How can a small protein grip a largely helical surface on which nonpolar side chains lie among hydroxyls and charges? Covering the nonpolar ones frees water, but each polar group buried with them needs a new partner. The target here is the pentacotripeptide-repeat region of a PRORP domain-containing protein from cotton (Gossypium), and the binder is a 65-residue minibinder. All structures and binding outcomes below are computed, not measured.

Target: MPERDIVSWNSIISGHSKHPEALLYFEQMVRSGTSPDSITFVAILSACAHLGLVNDGERLFWLMRKKYGIDPRMEHYACMVNLYESAGLIDEAFNMIVERMEFKAGLTVWGAMLYACSVHGNIQIGDIAGQKLFELEPDNQHNFELLMKIYSDAERVKDVERVGKLMLDRGL

Starting binder: MTKKELKQYAKDFAKEALKNGKTEEEALEDAFDTALAEFGSLPFSEYLKRLFYLLKYVSKVYDNQ

Each variant makes substitutions in the binder and is compared with the incumbent, the best design so far.

## Variant 1: L48F

Binder L48, in helix 3, grazes target V42, S46 and C79. True or false: L48F would boost predicted affinity.

False; it falls sharply, and no reliable bound structure emerges. The space here may be too tight for a rigid ring.

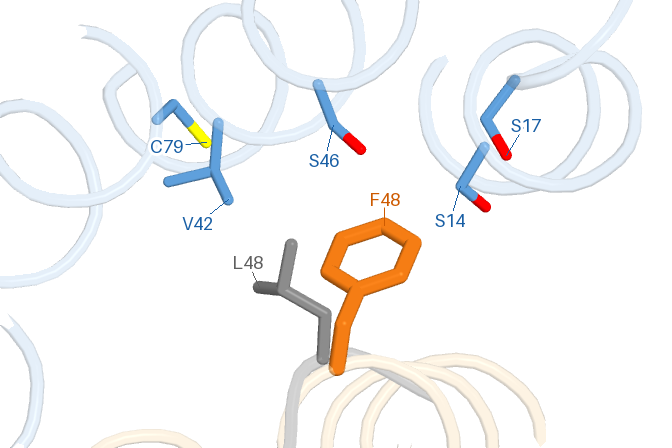
L48F overlaid on the earlier pose near target V42, S46 and C79, with the old side chain gray, the new one orange and target residues blue. Throughout, dashed lines are the polar contacts of just the one model drawn; the text follows the consensus of the predictions, so the two can differ.

## Variant 2: F44A

Binder F44, also in helix 3, rests against target E75, A78, C79 and T108. Does F44A hurt predicted binding?

Yes, badly, and the binder's placement becomes uncertain. A methyl group probably leaves empty much of the space the ring fills.

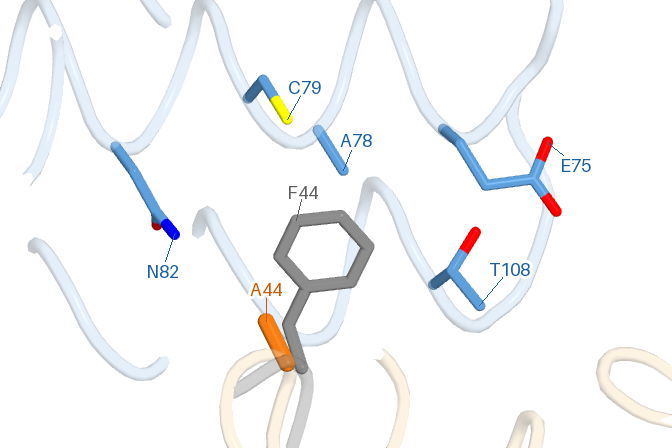
F44A overlaid on the earlier pose near target E75, A78, C79 and T108.

## Variant 3: E29L

Binder E29, in helix 2, forms a salt bridge with target R73. Would E29L hurt the modelled grip?

Yes, it weakens greatly, with no dependable pose. Leucine cannot pair with arginine, which suggests that the charge pair helps position the binder.

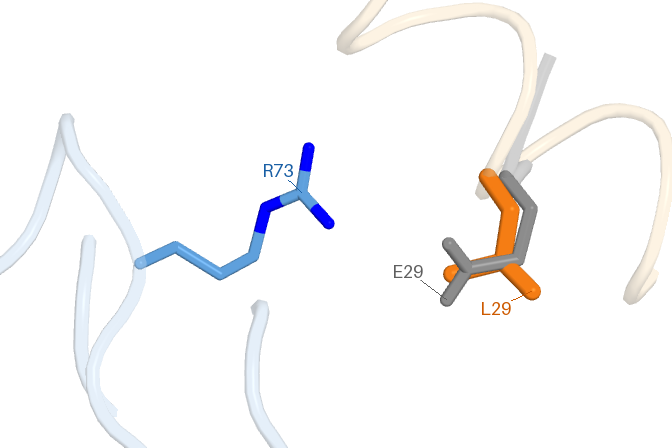
E29L beside target R73.

## Variant 4: Y47K

Binder Y47, in helix 3, hydrogen-bonds to target E75 and lies against it and T108. Does Y47K improve predicted binding?

No, it makes it far worse, and the docking is unresolved. Lysine could pair with glutamate, but its flexible chain apparently cannot replace a broad ring bearing a hydroxyl.

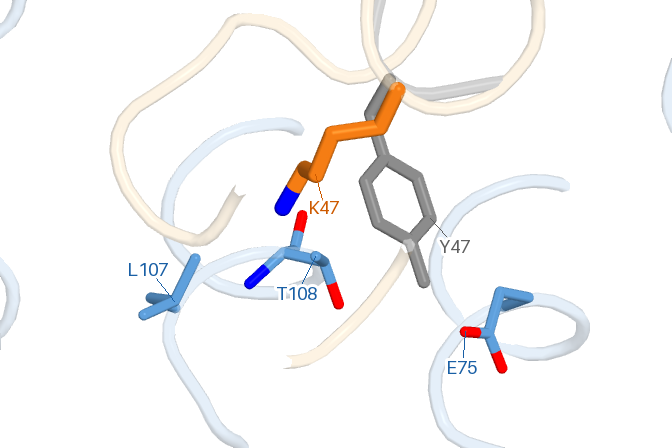
Y47K overlaid on the earlier pose near target E75, L107 and T108.

## Variant 5: L28Q/F44Y

Binder L28, in helix 2, contacts target I39, while F44 sits by target A78 and C79. Would you expect L28Q/F44Y to destabilise the complex?

Yes, it is predicted to be less stable, with no trustworthy pose. Both substitutions bring polar groups to nonpolar contacts, and either could be responsible.

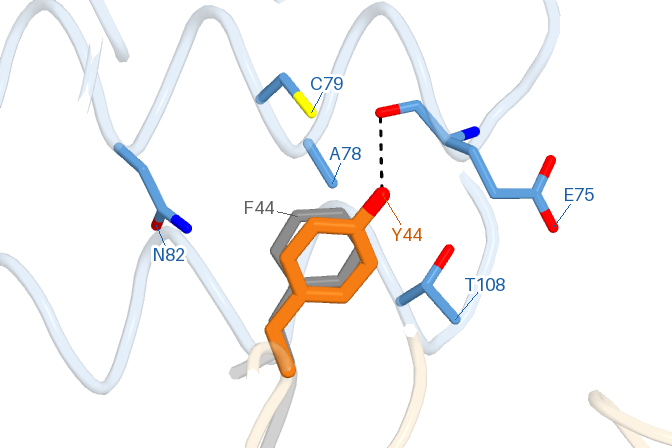
F44Y near target E75, A78, C79 and T108.

## Variant 6: Y62L

Binder Y62, late in helix 3, has no lasting contact with the target. True or false: Y62L would raise predicted affinity.

True, it goes up, and this variant becomes the incumbent. L62 makes no lasting contact either, so the interface does not explain the gain. Leucine may simply suit the helix better.

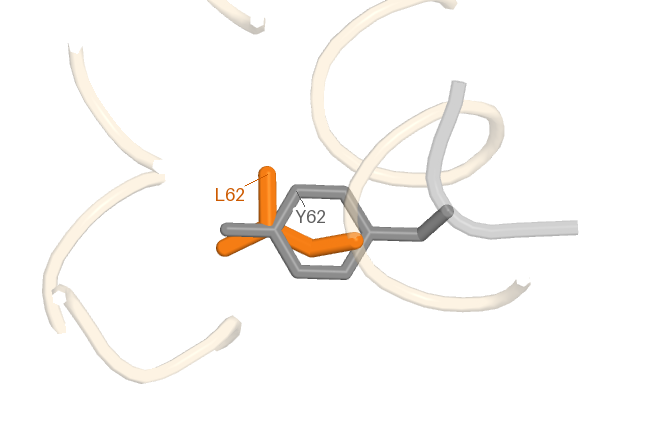
Y62L, with no target residue near enough to draw.

## Variant 7: E24D

Binder E24, in helix 2, brushes target V7. Does E24D hurt predicted binding?

Yes, and the incumbent stays. D24 loses that touch and binder L51 leaves target E75, although binder D33 gains a salt bridge to target R73. Aspartate's shorter reach and poorer helix propensity may both count against it.

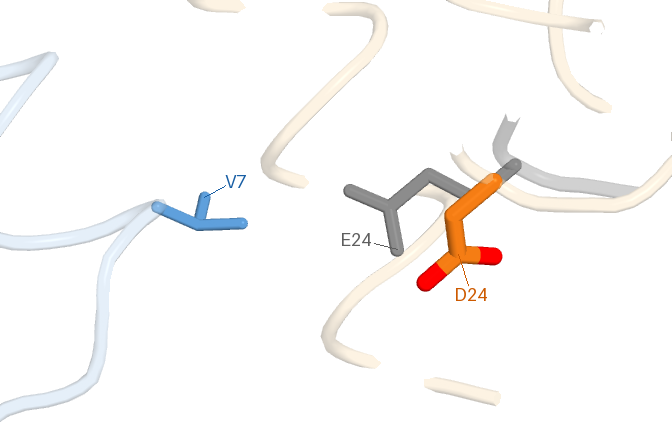
E24D near target V7.

## Variant 8: F44N

Would F44N, replacing the binder ring that meets target E75, A78, C79 and T108, hurt the modelled grip?

Yes, severely, leaving no credible pose. Asparagine is small and polar, and probably fills this site poorly, as alanine seems to.

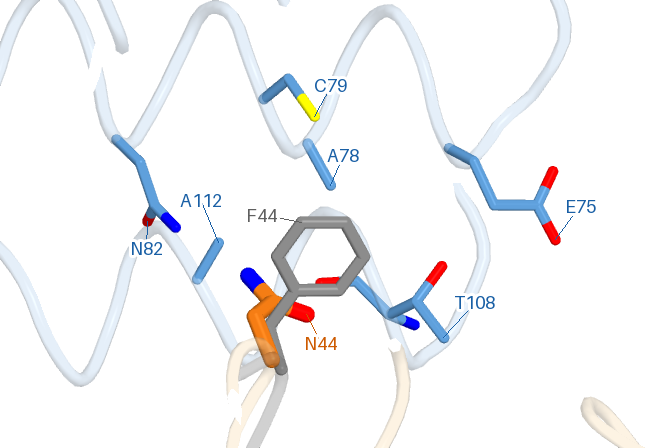
F44N overlaid on the earlier pose near target E75, A78, C79 and T108.

## Variant 9: E24Y

Binder E24 still only skims target V7. Does E24Y improve predicted binding?

Yes, and it joins Y62L in the incumbent. Y24 lies against target I6 and V7 and hydrogen-bonds to N10. Binder F32 gains target S38 and V42, and binder P43 settles against target H142, while binder L36, F44 and L51 lose contact with target L107, T108 and E75, respectively. Tyrosine seems to cover nonpolar surface that neither acid can, while satisfying a polar neighbour.

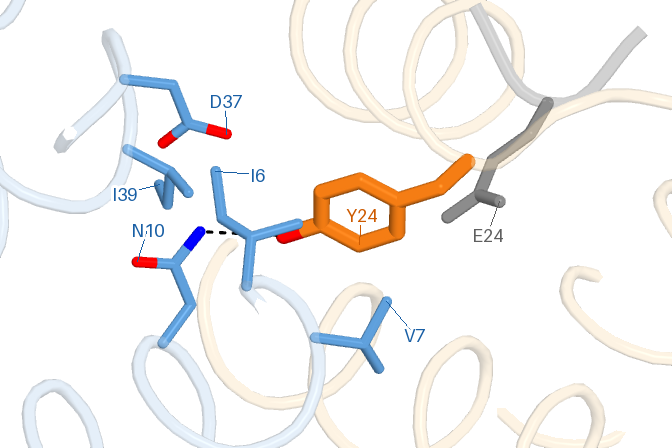
E24Y near target I6, V7 and N10.

## Variant 10: Y24F/F52K

Binder Y24 meets target I6, V7 and N10, and binder F52, in helix 3, covers target S14, S17, I39, V42 and A43. Would you expect Y24F/F52K to destabilise the complex?

Yes, greatly, in the model, which finds no firm pose. Burying lysine in a largely nonpolar patch is a plausible cause, but the simultaneous loss of the Y24 hydroxyl may also matter.

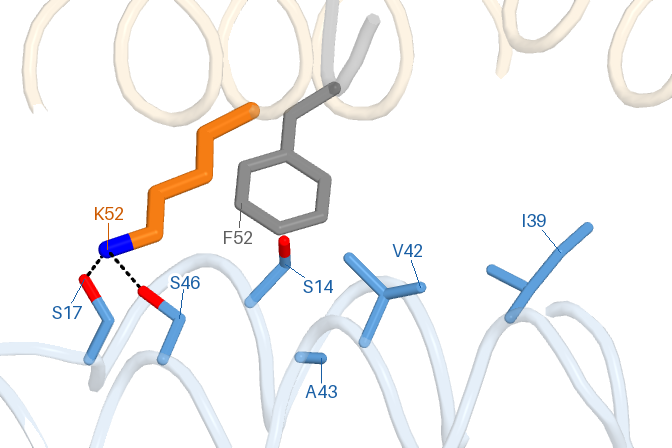
F52K near target S14, I39, V42 and A43.

## Variant 11: P43A

Binder P43, in the loop before helix 3, leans on target H142. True or false: P43A would boost predicted affinity.

False; it drops steeply. Alanine hardly reaches H142, binder Y24 loses target I6 and N10, and binder F32 loses target S38. New contacts, including binder L36 with target L107, do not compensate. Proline's rigidity may set the alignment of the whole interface.

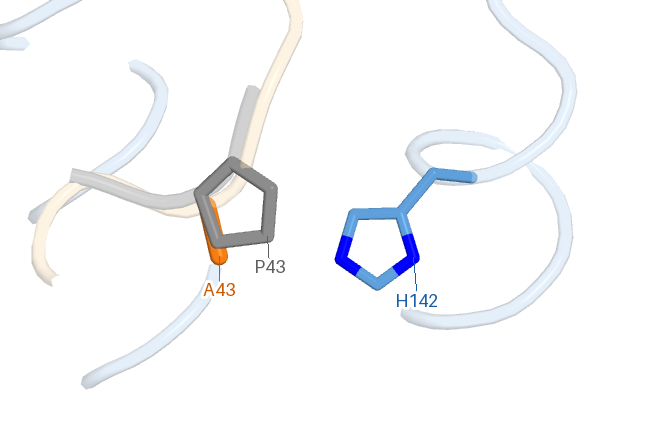
P43A beside target H142.

## Variant 12: S41G/L51V

Binder S41, in the same loop, hydrogen-bonds to target E137 and, through the backbone, to N140. Binder L51, in helix 3, contacts target I39. Does S41G/L51V hurt predicted binding?

Yes, considerably. G41 keeps only the backbone bond and V51 scarcely reaches I39. Binder F32 loses target S38, though binder L36 and F44 gain target L107 and T108. Either shortened residue could explain the decline.

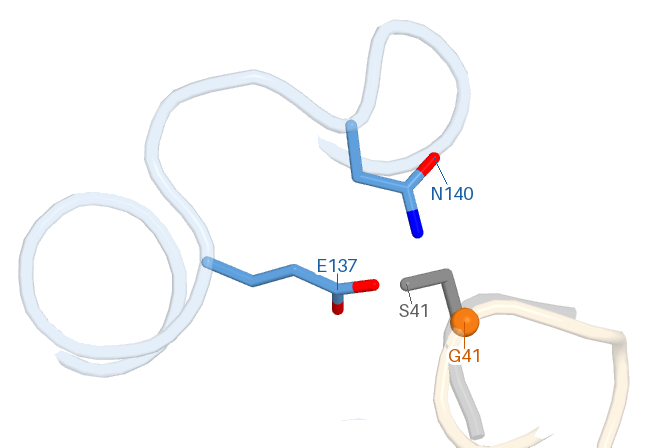
S41G near target E137 and N140.

## Variant 13: E29K

Binder E29 still pairs with target R73. Would E29K hurt the modelled grip?

Yes, it weakens sharply. K29 finds no steady partner, binder Y24 loses target I6 and N10, and binder F32 loses target S38. Lysine may repel arginine, but since neutral leucine also fares badly, the missing salt bridge is the likelier shared cause.

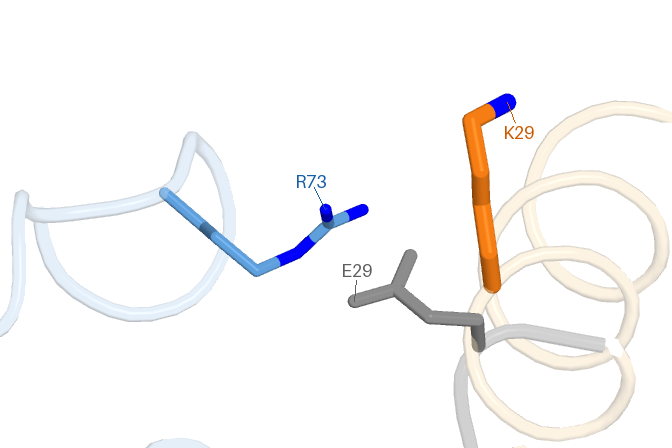
E29K near target R73.

## Variant 14: L36F/L55M

Binder L36, in helix 2, grazes target T108, and binder L55, in helix 3, rests on target I39. Does L36F/L55M improve predicted binding?

Yes, and both substitutions enter the incumbent. F36 lies against target L107, M55 only brushes I39, and target T108 exchanges binder Y47 for F44 as a partner. The new ring-to-leucine contact is a plausible source of the gain, but neither substitution is tested alone.

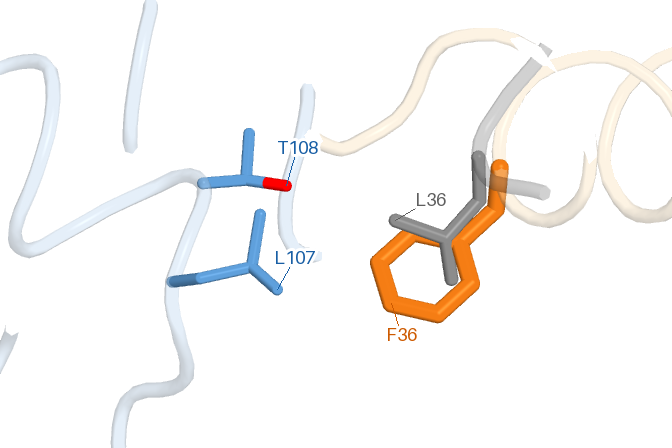
L36F near target L107 and T108.

## Variant 15: Q65L

Binder Q65, the C-terminal residue, has no persistent target contact. Would you expect Q65L to destabilise the complex?

No, predicted stability stays about the same, and the incumbent is kept. L65 also stays clear of the target, so its nonpolar surface presumably adds nothing to the interface.

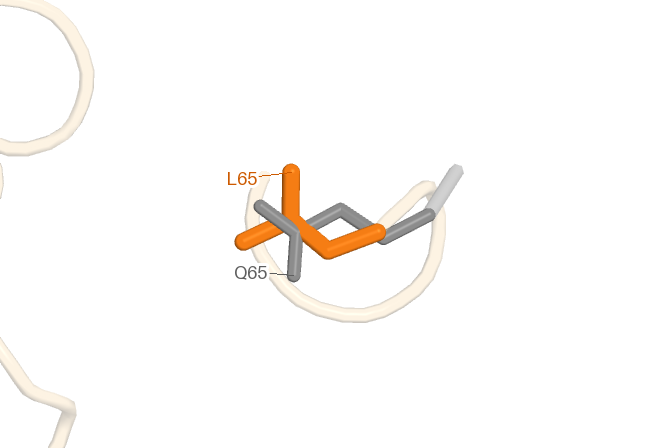
Q65L, with no target residue near enough to draw.

## Variant 16: F44D

Binder F44 lies against target E75, A78, C79 and T108. True or false: F44D would raise predicted affinity.

False; it plunges, and the pose is again unreliable. Aspartate may repel E75, but the losses with alanine and asparagine suggest that removing the ring is damaging in itself.

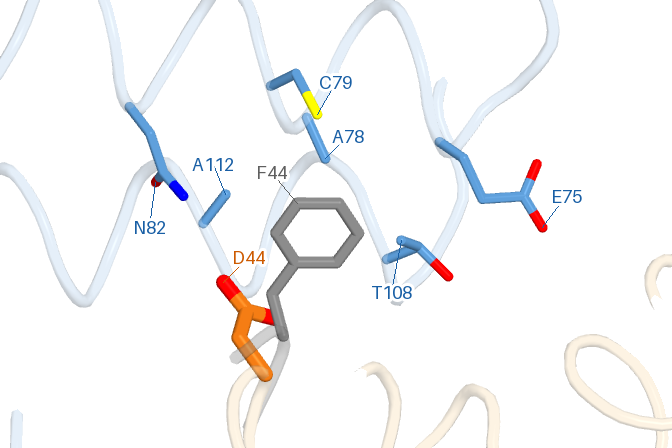
F44D overlaid on the earlier pose near target E75, A78, C79 and T108.

## What this target wants

The best design carries E24Y/L36F/L55M/Y62L. It is predicted to bind far better than the starting binder, with a confidently modelled interface.

Final binder: MTKKELKQYAKDFAKEALKNGKTYEEALEDAFDTAFAEFGSLPFSEYLKRLFYLMKYVSKVLDNQ

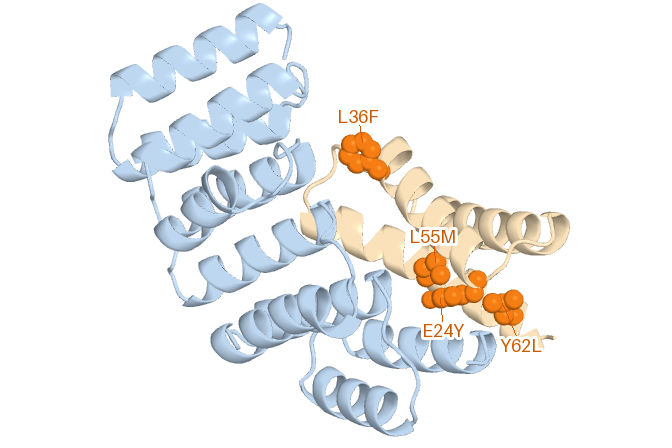
The final complex, with the target pale blue, the binder pale orange and the side chains that differ from the start as orange spheres.

The predictions favor large, well-fitted side chains on binder helices 2 and 3. Position 44 prefers phenylalanine against target A78 and C79, position 47 tyrosine at target E75, and position 24 tyrosine at target I6, V7 and N10. Binder L28, F32, L51 and F52 surround target I39, and binder F36 reaches target L107, although none of these is tested alone.

Around this packing, the predictions favor glutamate at binder position 29 for target R73 and proline at 43 against target H142. Serine at 41, bonded to target E137, is supported less directly. Leucine at 62 helps without a steady contact.

They disfavor small or charged replacements for the interface rings, loss of the salt bridge and loss of the loop proline. Bulk also needs room, and binder position 48 fares far better with leucine than with phenylalanine.